The target is an F-box/LRR-repeat protein from Stephania cephalantha, and the sequence studied may represent a single domain of it. The site combines a largely hydrophobic helical face with an adjacent strand, whose backbone offers hydrogen bonds, and a loop bearing charged side chains. The starting design is a minibinder of 63 residues.

Target sequence: MSCLRSINLSRSRFLSHTGLSNLVVNCQYLVEIDLSGVTKLTDLGALAISKASNLEKLWLAVCRLITDVGIGYIADGCRKLKLIDLRWCLGVGDLGVGLIAVKCEEIRSLYLSYVNVSLIFAQTLSLSC

Starting binder: MEVFADPKNGILTLQTKEGIQKIDLKKQRKKYKEWSKDRKGFSEKGLPEFRGFFEKFLKEQAQ

Backbone model:
Amino acid sequence: MSCLRSINLSRSRFLSHTGLSNLVVNCQYLVEIDLSGVTKLTDLGALAISKASNLEKLWLAVCRLITDVGIGYIADGCRKLKLIDLRWCLGVGDLGVGLIAVKCEEIRSLYLSYVNVSLIFAQTLSLSC
Amino acid sequence: MEVFADPKNGILTLQTKEGIQKIDLKKQRKKYKEWSKDRKGFSEKGLPEFRGFFEKFLKEQAQ
Repeated sequence: MSCLRSINLSRSRFLSHTGLSNLVVNCQYLVEIDLSGVTKLTDLGALAISKASNLEKLWLAVCRLITDVGIGYIADGCRKLKLIDLRWCLGVGDLGVGLIAVKCEEIRSLYLSYVNVSLIFAQTLSLSC
Repeated sequence: MEVFADPKNGILTLQTKEGIQKIDLKKQRKKYKEWSKDRKGFSEKGLPEFRGFFEKFLKEQAQ
């Protein structure tokens, strides 16, 4: 248990934020967590994930209840993050993406399909040369 | 939309329908660190303040 570096919890129907918190506390070496399709995962679950300070890769596809607040918790706690998958996270927008960009200085890959990124964010970044 | 970063150079690369676009985060991360040094981490109550900072950040990138 304490040596666990990678865990796949995708589509788990009964995962609670308390259970996730206990998992993270007991698995201090976690580097990768897949929570894709855990559709009832909330910002409290994101707070639990934020305690995985060695986390490098996080999949949250289709976690529709997570908001910019939850992403802020993750960005603050998971400073080694290199990959985050936010596809179909309909509650996440510019602020969550911005928090990852400024706080996760090792970030390499962000998957943002169907994230609520505003046209202002996209146009500003595009610099219509 | 996929966003890729080069952490060594602090460059975000966006793959959009209109082409590849790059954003230099080094200056903005420095400004964020200065802006945030007295705020002791993220909180939900601090999100409106971060919105103001981030909107200024976006306007500076457009220049």

The binder's first residues run alongside the target's R108 to L112. Its first helix meets the target's A101 to E105, its second lies against L95, G98 and F121, and the loop between them covers V69 to D76. All structures are computed, and whether a mutation strengthens, weakens or preserves binding is likewise calculated rather than measured. Every mutation is made in the binder, on the running best.

## Round 1: Q21V

In a word, the predicted effect of Q21V is neutral. On the binder's third strand, glutamine rests against the target's S126, whereas valine reaches L125, a suitable hydrophobic partner. The binder's F54 meanwhile loses the target's L95, so gain and loss may cancel. The starting design is retained.

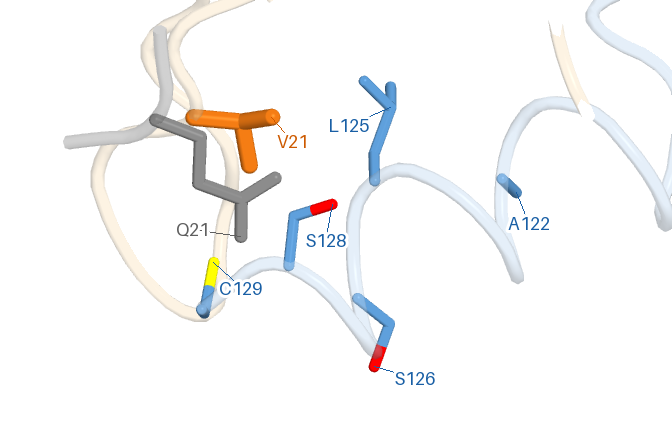
Q21V near the target's A122, L125 and S126, with the old side chain gray, the new one orange and target residues blue. These views use one predicted model apiece and draw its polar contacts as dashes; the discussion ignores those that don't recur across predictions.

## Round 2: P48E

Adding P48E should make no appreciable difference to predicted binding. Neither proline nor glutamate at this position in the second helix holds a lasting contact with the target. The neighbouring L47 gains a contact with the target's D68, to no evident benefit, and the mutation is not kept.

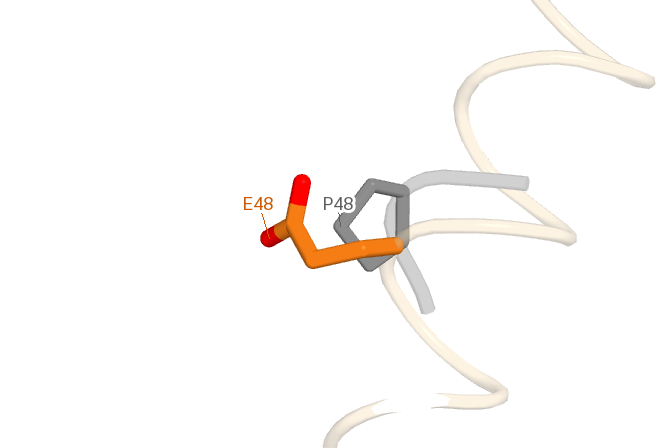
P48E, with no target residue close enough to be drawn.

## Round 3: E55M

With E55M, the binder is expected to bind less tightly. The original glutamate, in the second helix, has no stable partner on the target, yet the variant cannot be placed reliably. The contacts do not explain this loss.

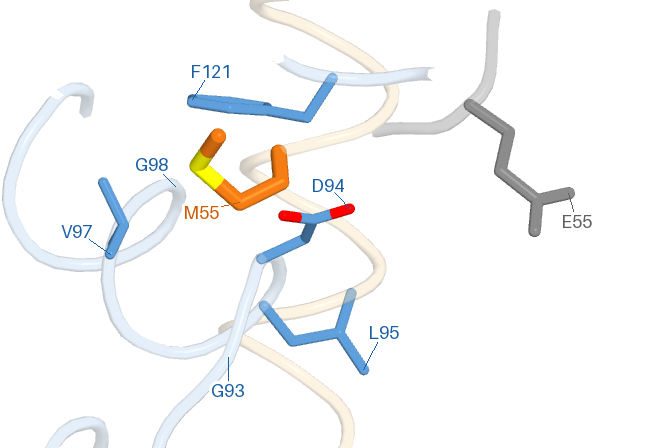
E55M in superposed designs, with the target's D94, L95, V97 and F121.

## Round 4: V3L/R29N

Assessed computationally, V3L/R29N underperforms the running best. V3, near the binder's amino terminus, forms a backbone hydrogen bond with the target's L110 and lies against L110 and L112. R29, in the first helix, hydrogen-bonds to the backbone of the target's A101 and touches V102 and E105. The variant has no dependable binding pose. Leucine may crowd its site and asparagine may fall short, but this round cannot separate the two.

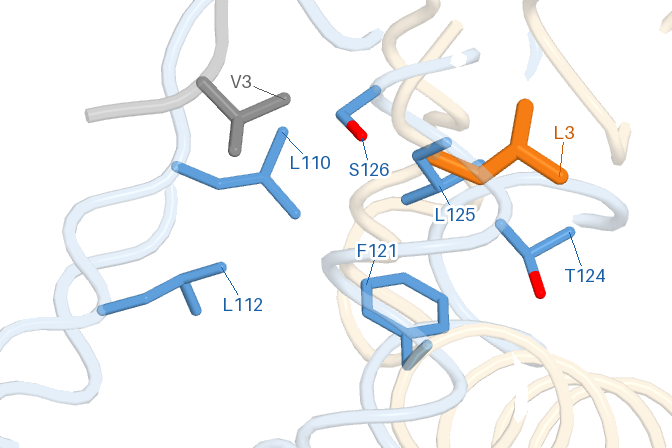
V3L in superposed designs, with the target's L110, L112 and L125.

## Round 5: K33E/F54Y

K33E/F54Y probably leaves the binder binding less tightly in the model. K33, in the first helix, forms a salt bridge with the target's E105, while F54, in the second, sits on D94, L95, G98 and F121. After mutation, the complex is uncertain. Glutamate would bring like charges together, and tyrosine would add a hydroxyl to a mostly nonpolar patch. Either could be responsible.

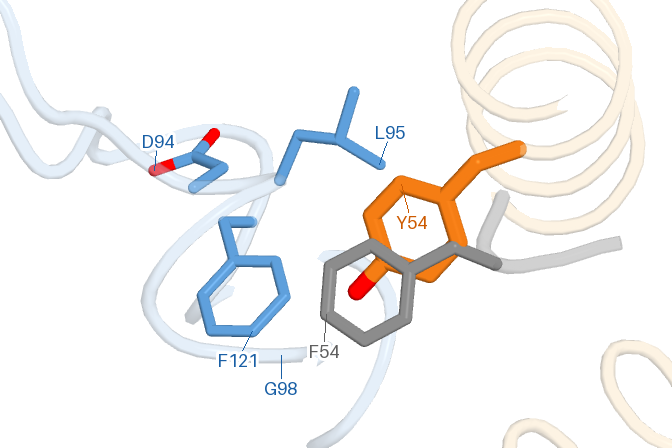
F54Y with the target's D94, L95, G98 and F121.

## Round 6: Q21V/F42I

The prediction for Q21V/F42I can be summed up as worse. Besides replacing the glutamine beside the target's S126, it removes the loop phenylalanine that spans the target's V69, G72, Y73, D76 and L99 and hydrogen-bonds to D76 through its backbone. No convincing pose emerges. Since Q21V alone is neutral on this design, F42I is the likelier cause, perhaps because a branched side chain cannot cover the surface as a flat ring does.

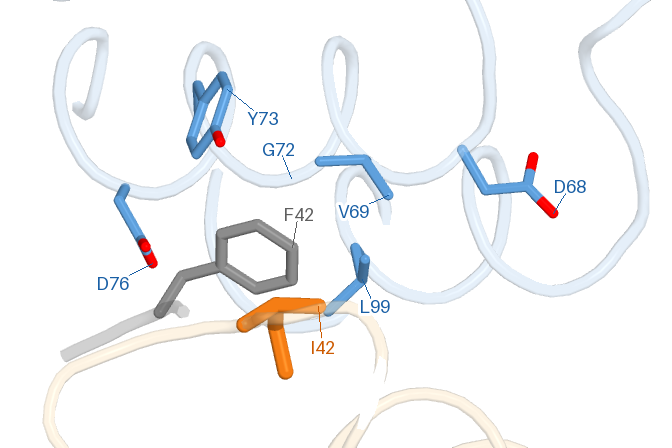
F42I with the target's V69, G72, Y73, D76 and L99.

## Round 7: L25R

Introducing L25R should weaken binding, according to the calculation. Leucine in the first helix rests on the target's small, nonpolar A101, and with arginine the binder's position becomes unreliable. A longer side chain may be hard to accommodate here, particularly a charged one.

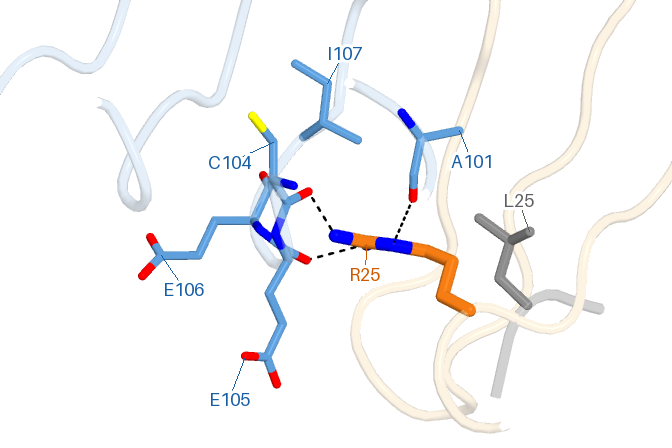
L25R with the target's A101, C104, E105 and I107.

## Round 8: L14F/F50T

With L14F/F50T, weaker binding is expected. L14, on the second strand, touches the target's L125, and F50, in the second helix, covers L95, G98, L99 and V102. The variant yields no trustworthy complex. Small, polar threonine would plausibly leave that hydrophobic surface uncovered, although added bulk at position 14 could also contribute.

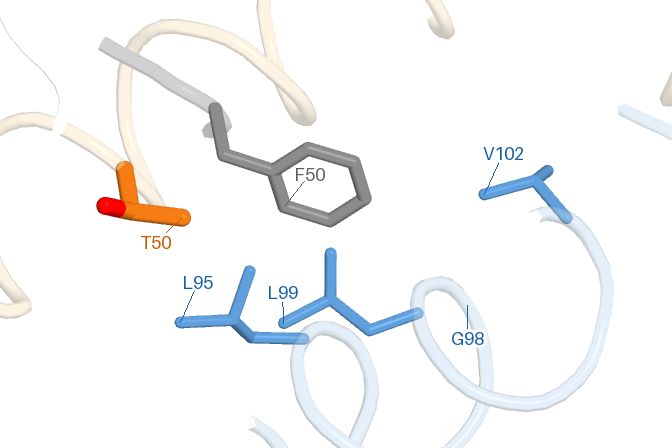
F50T with the target's L95, G98, L99 and V102.

## Round 9: A5Q

In the computed comparison, A5Q performs like the running best. Alanine on the first strand touches the target's I107 and forms a backbone hydrogen bond with R108. Glutamine preserves both and adds hydrogen bonds to the backbone of E105 and I107. These may only repay the cost of desolvating and ordering a flexible side chain. The starting design remains the running best.

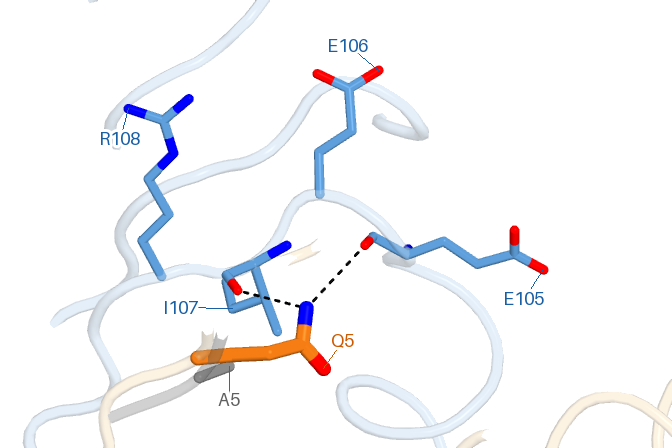
A5Q with the target's E105, E106, I107 and R108.

## Round 10: P7I

P7I probably leaves the binder binding far more tightly, as modelled. Proline on the first strand contacts the target's E106 and R108, whereas isoleucine engages I107, R108 and L110, and the binder shifts its pose. The binder's M1 gains a backbone hydrogen bond with the target's Y114, and V3 touches S113 and bonds to it through the backbone. The binder's L14 and L25 lose their hold on L125 and A101, respectively.

Isoleucine favors strand geometry, restores the backbone NH that proline lacks and complements the target's aliphatic residues. Together, these properties may let the binder settle better along the target's strand. P7I is carried forward.

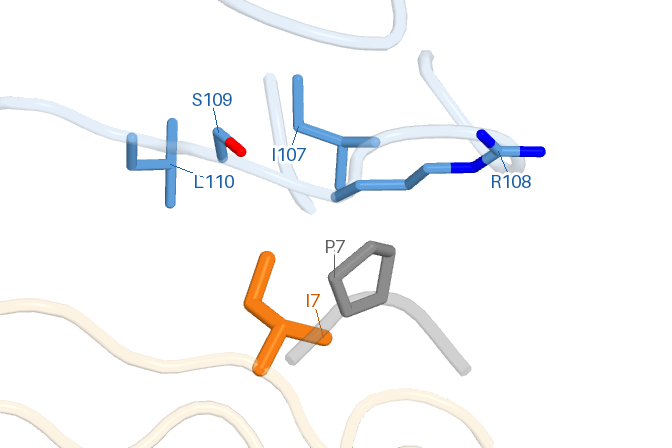
P7I in superposed designs, with the target's I107, R108, S109 and L110.

## Round 11: Q21V

On the P7I background, the predicted verdict on Q21V is worse. Q21 now lies against the target's I120, F121 and T124 and hydrogen-bonds to T124, while valine keeps only F121. The binder's amino-terminal contacts also rearrange, and its L14 loses the target's I120. A substitution tolerated in round 1 thus becomes costly, apparently because the shifted pose gives glutamine more to do.

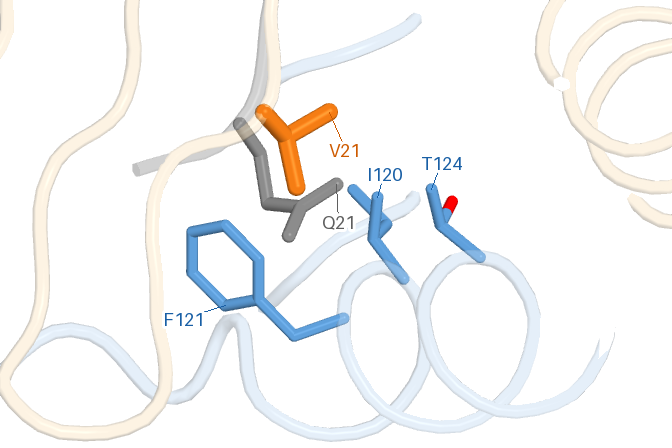
Q21V with the target's I120, F121 and T124.

## Round 12: E55M

Adding E55M to the running best is predicted to weaken binding. Glutamate now touches the target's L119, and methionine retains that contact while adding Q123. The extra contact does not account for the result, which agrees with round 3. A charged, water-compatible side chain may simply suit this position better in both designs.

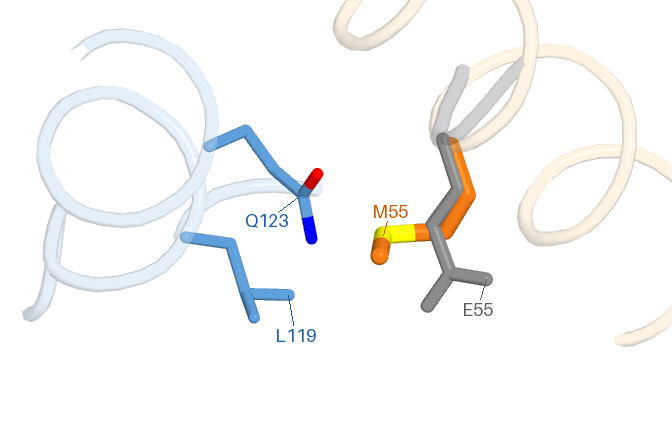
E55M with the target's L119 and Q123.

## Round 13: L25M

With L25M, the binder is expected to bind far less tightly. Leucine only grazes the target's A101 in this pose, and methionine makes fuller contact. The binder's M1 and V3 gain backbone hydrogen bonds, but its I7, L12 and L14 lose the target's R108, L110 and I120, respectively. As with arginine, a longer side chain may disturb how the binder sits.

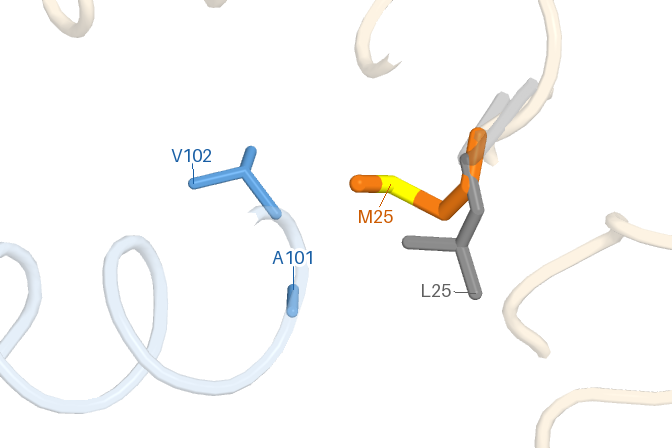
L25M with the target's A101 and V102.

## Round 14: R29N

Assessed alone, R29N is predicted to fall far below the running best. Arginine hydrogen-bonds to the backbone of the target's A101 and C104 and lies along V102 and E105. With asparagine, no reliable pose is found. Arginine's reach and multiple hydrogen-bond donors appear well matched to the carbonyls at the end of this target helix. Their loss could also explain round 4, leaving the effect of V3L unresolved.

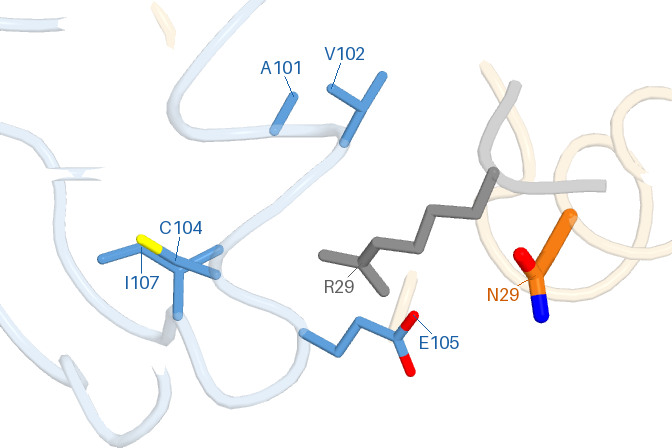
R29N in superposed designs, with the target's A101, V102, C104 and E105.

## Round 15: E18F

E18F probably leaves modelled binding about as tight as before. Glutamate in this binder loop just brushes the target's L125, and phenylalanine only skims F121 and L125. The ring seems too peripheral to bury much surface, and it is not retained.

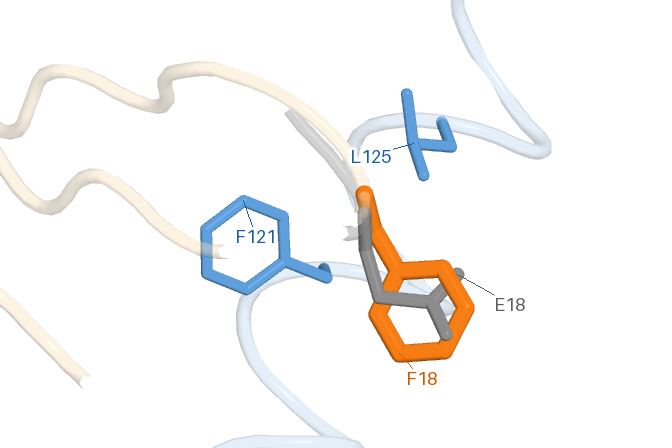
E18F with the target's F121 and L125.

## Round 16: Q28L/K59R

In a word, the prediction for Q28L/K59R is better. Leucine, like the glutamine it replaces in the first helix, rests on the target's V102. In the second helix, lysine's marginal contact with the target's Q123 gives way to an arginine without a stable partner. A better hydrophobic match to V102 is a plausible explanation, but neither mutation is tested alone.

The gain comes although the binder's I7 loses the target's L110, its Q21 the hydrogen bond to T124, and its F54 the contact with D94. Both mutations join P7I in the running best.

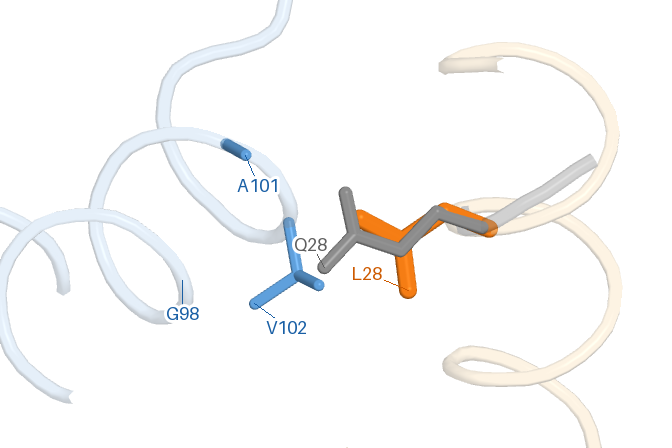
Q28L with the target's G98, A101 and V102.

## Round 17: L12F

Adding L12F should make predicted binding much weaker. Leucine on the second strand touches the target's L110, and phenylalanine reaches V97 as well. The binder's V3 also gains a backbone hydrogen bond with the target's S113, and F54 regains D94. These gains leave the decline unexplained, although the larger ring might strain the local packing.

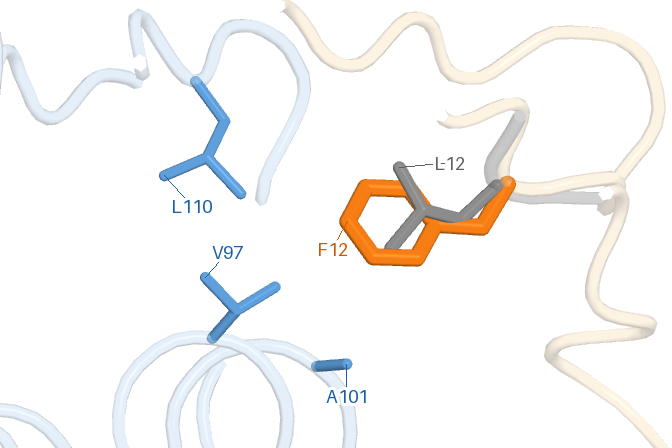
L12F with the target's V97, A101 and L110.

## Round 18: L25F/F42E

With L25F/F42E, much weaker binding is expected. At position 25, phenylalanine turns a glancing contact with the target's A101 into fuller contact with A101 and I107. At position 42, glutamate holds none of the ring's contacts with V69, G72, Y73, D76 and L99, perhaps because its charge suits neither the nonpolar residues nor D76. The binder's Y32 also loses its hydrogen bond to the target's K103, and E44 loses V69. Earlier rounds cast suspicion on both positions, so neither mutation can be singled out.

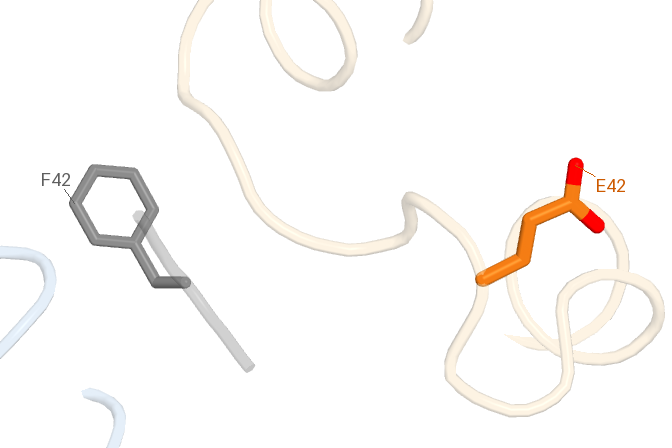
F42E in superposed designs, with no target residue close enough to be drawn.

## The resulting design

The best design overall is P7I/Q28L/K59R, which has a confidently modelled interface and is predicted to bind far better than the starting design.

Final binder: MEVFADIKNGILTLQTKEGIQKIDLKKLRKKYKEWSKDRKGFSEKGLPEFRGFFEKFLREQAQ

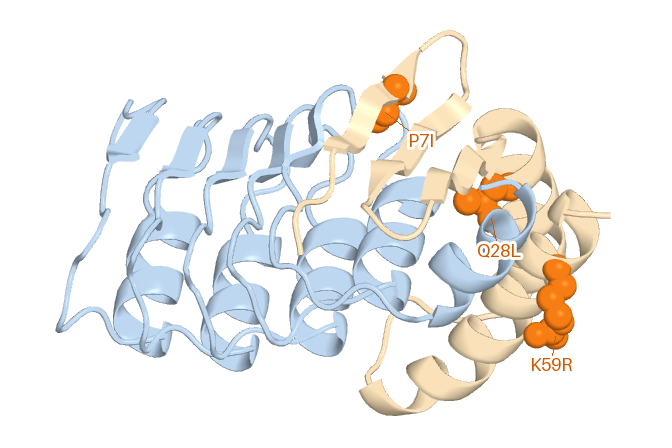
The final complex, with the target pale blue, the binder pale orange and the side chains that differ from the start as orange spheres.

The predictions favor a binder that runs along the target's strand, with isoleucine rather than proline at position 7 against the target's I107 and R108, and amino-terminal backbone hydrogen bonds to S113 and Y114. At the end of the target's central helix, they favor arginine at binder position 29, reaching the backbone of A101 and C104. The best design also places leucine at 28 and tyrosine at 32 on the target's V102, and lysine at 33 against E105. Phenylalanines at binder positions 42, 50 and 54 cover the helical face, although their importance is inferred from contacts and paired mutations.

In the final pose, the predictions further support keeping leucine at binder positions 12 and 25, glutamine at 21 and glutamate at 55. They argue against longer or bulkier side chains at 25, an aromatic ring at 12, a shortened side chain at 29 and removal of the ring at 42. On this target, additional contacts alone are a poor guide to predicted affinity.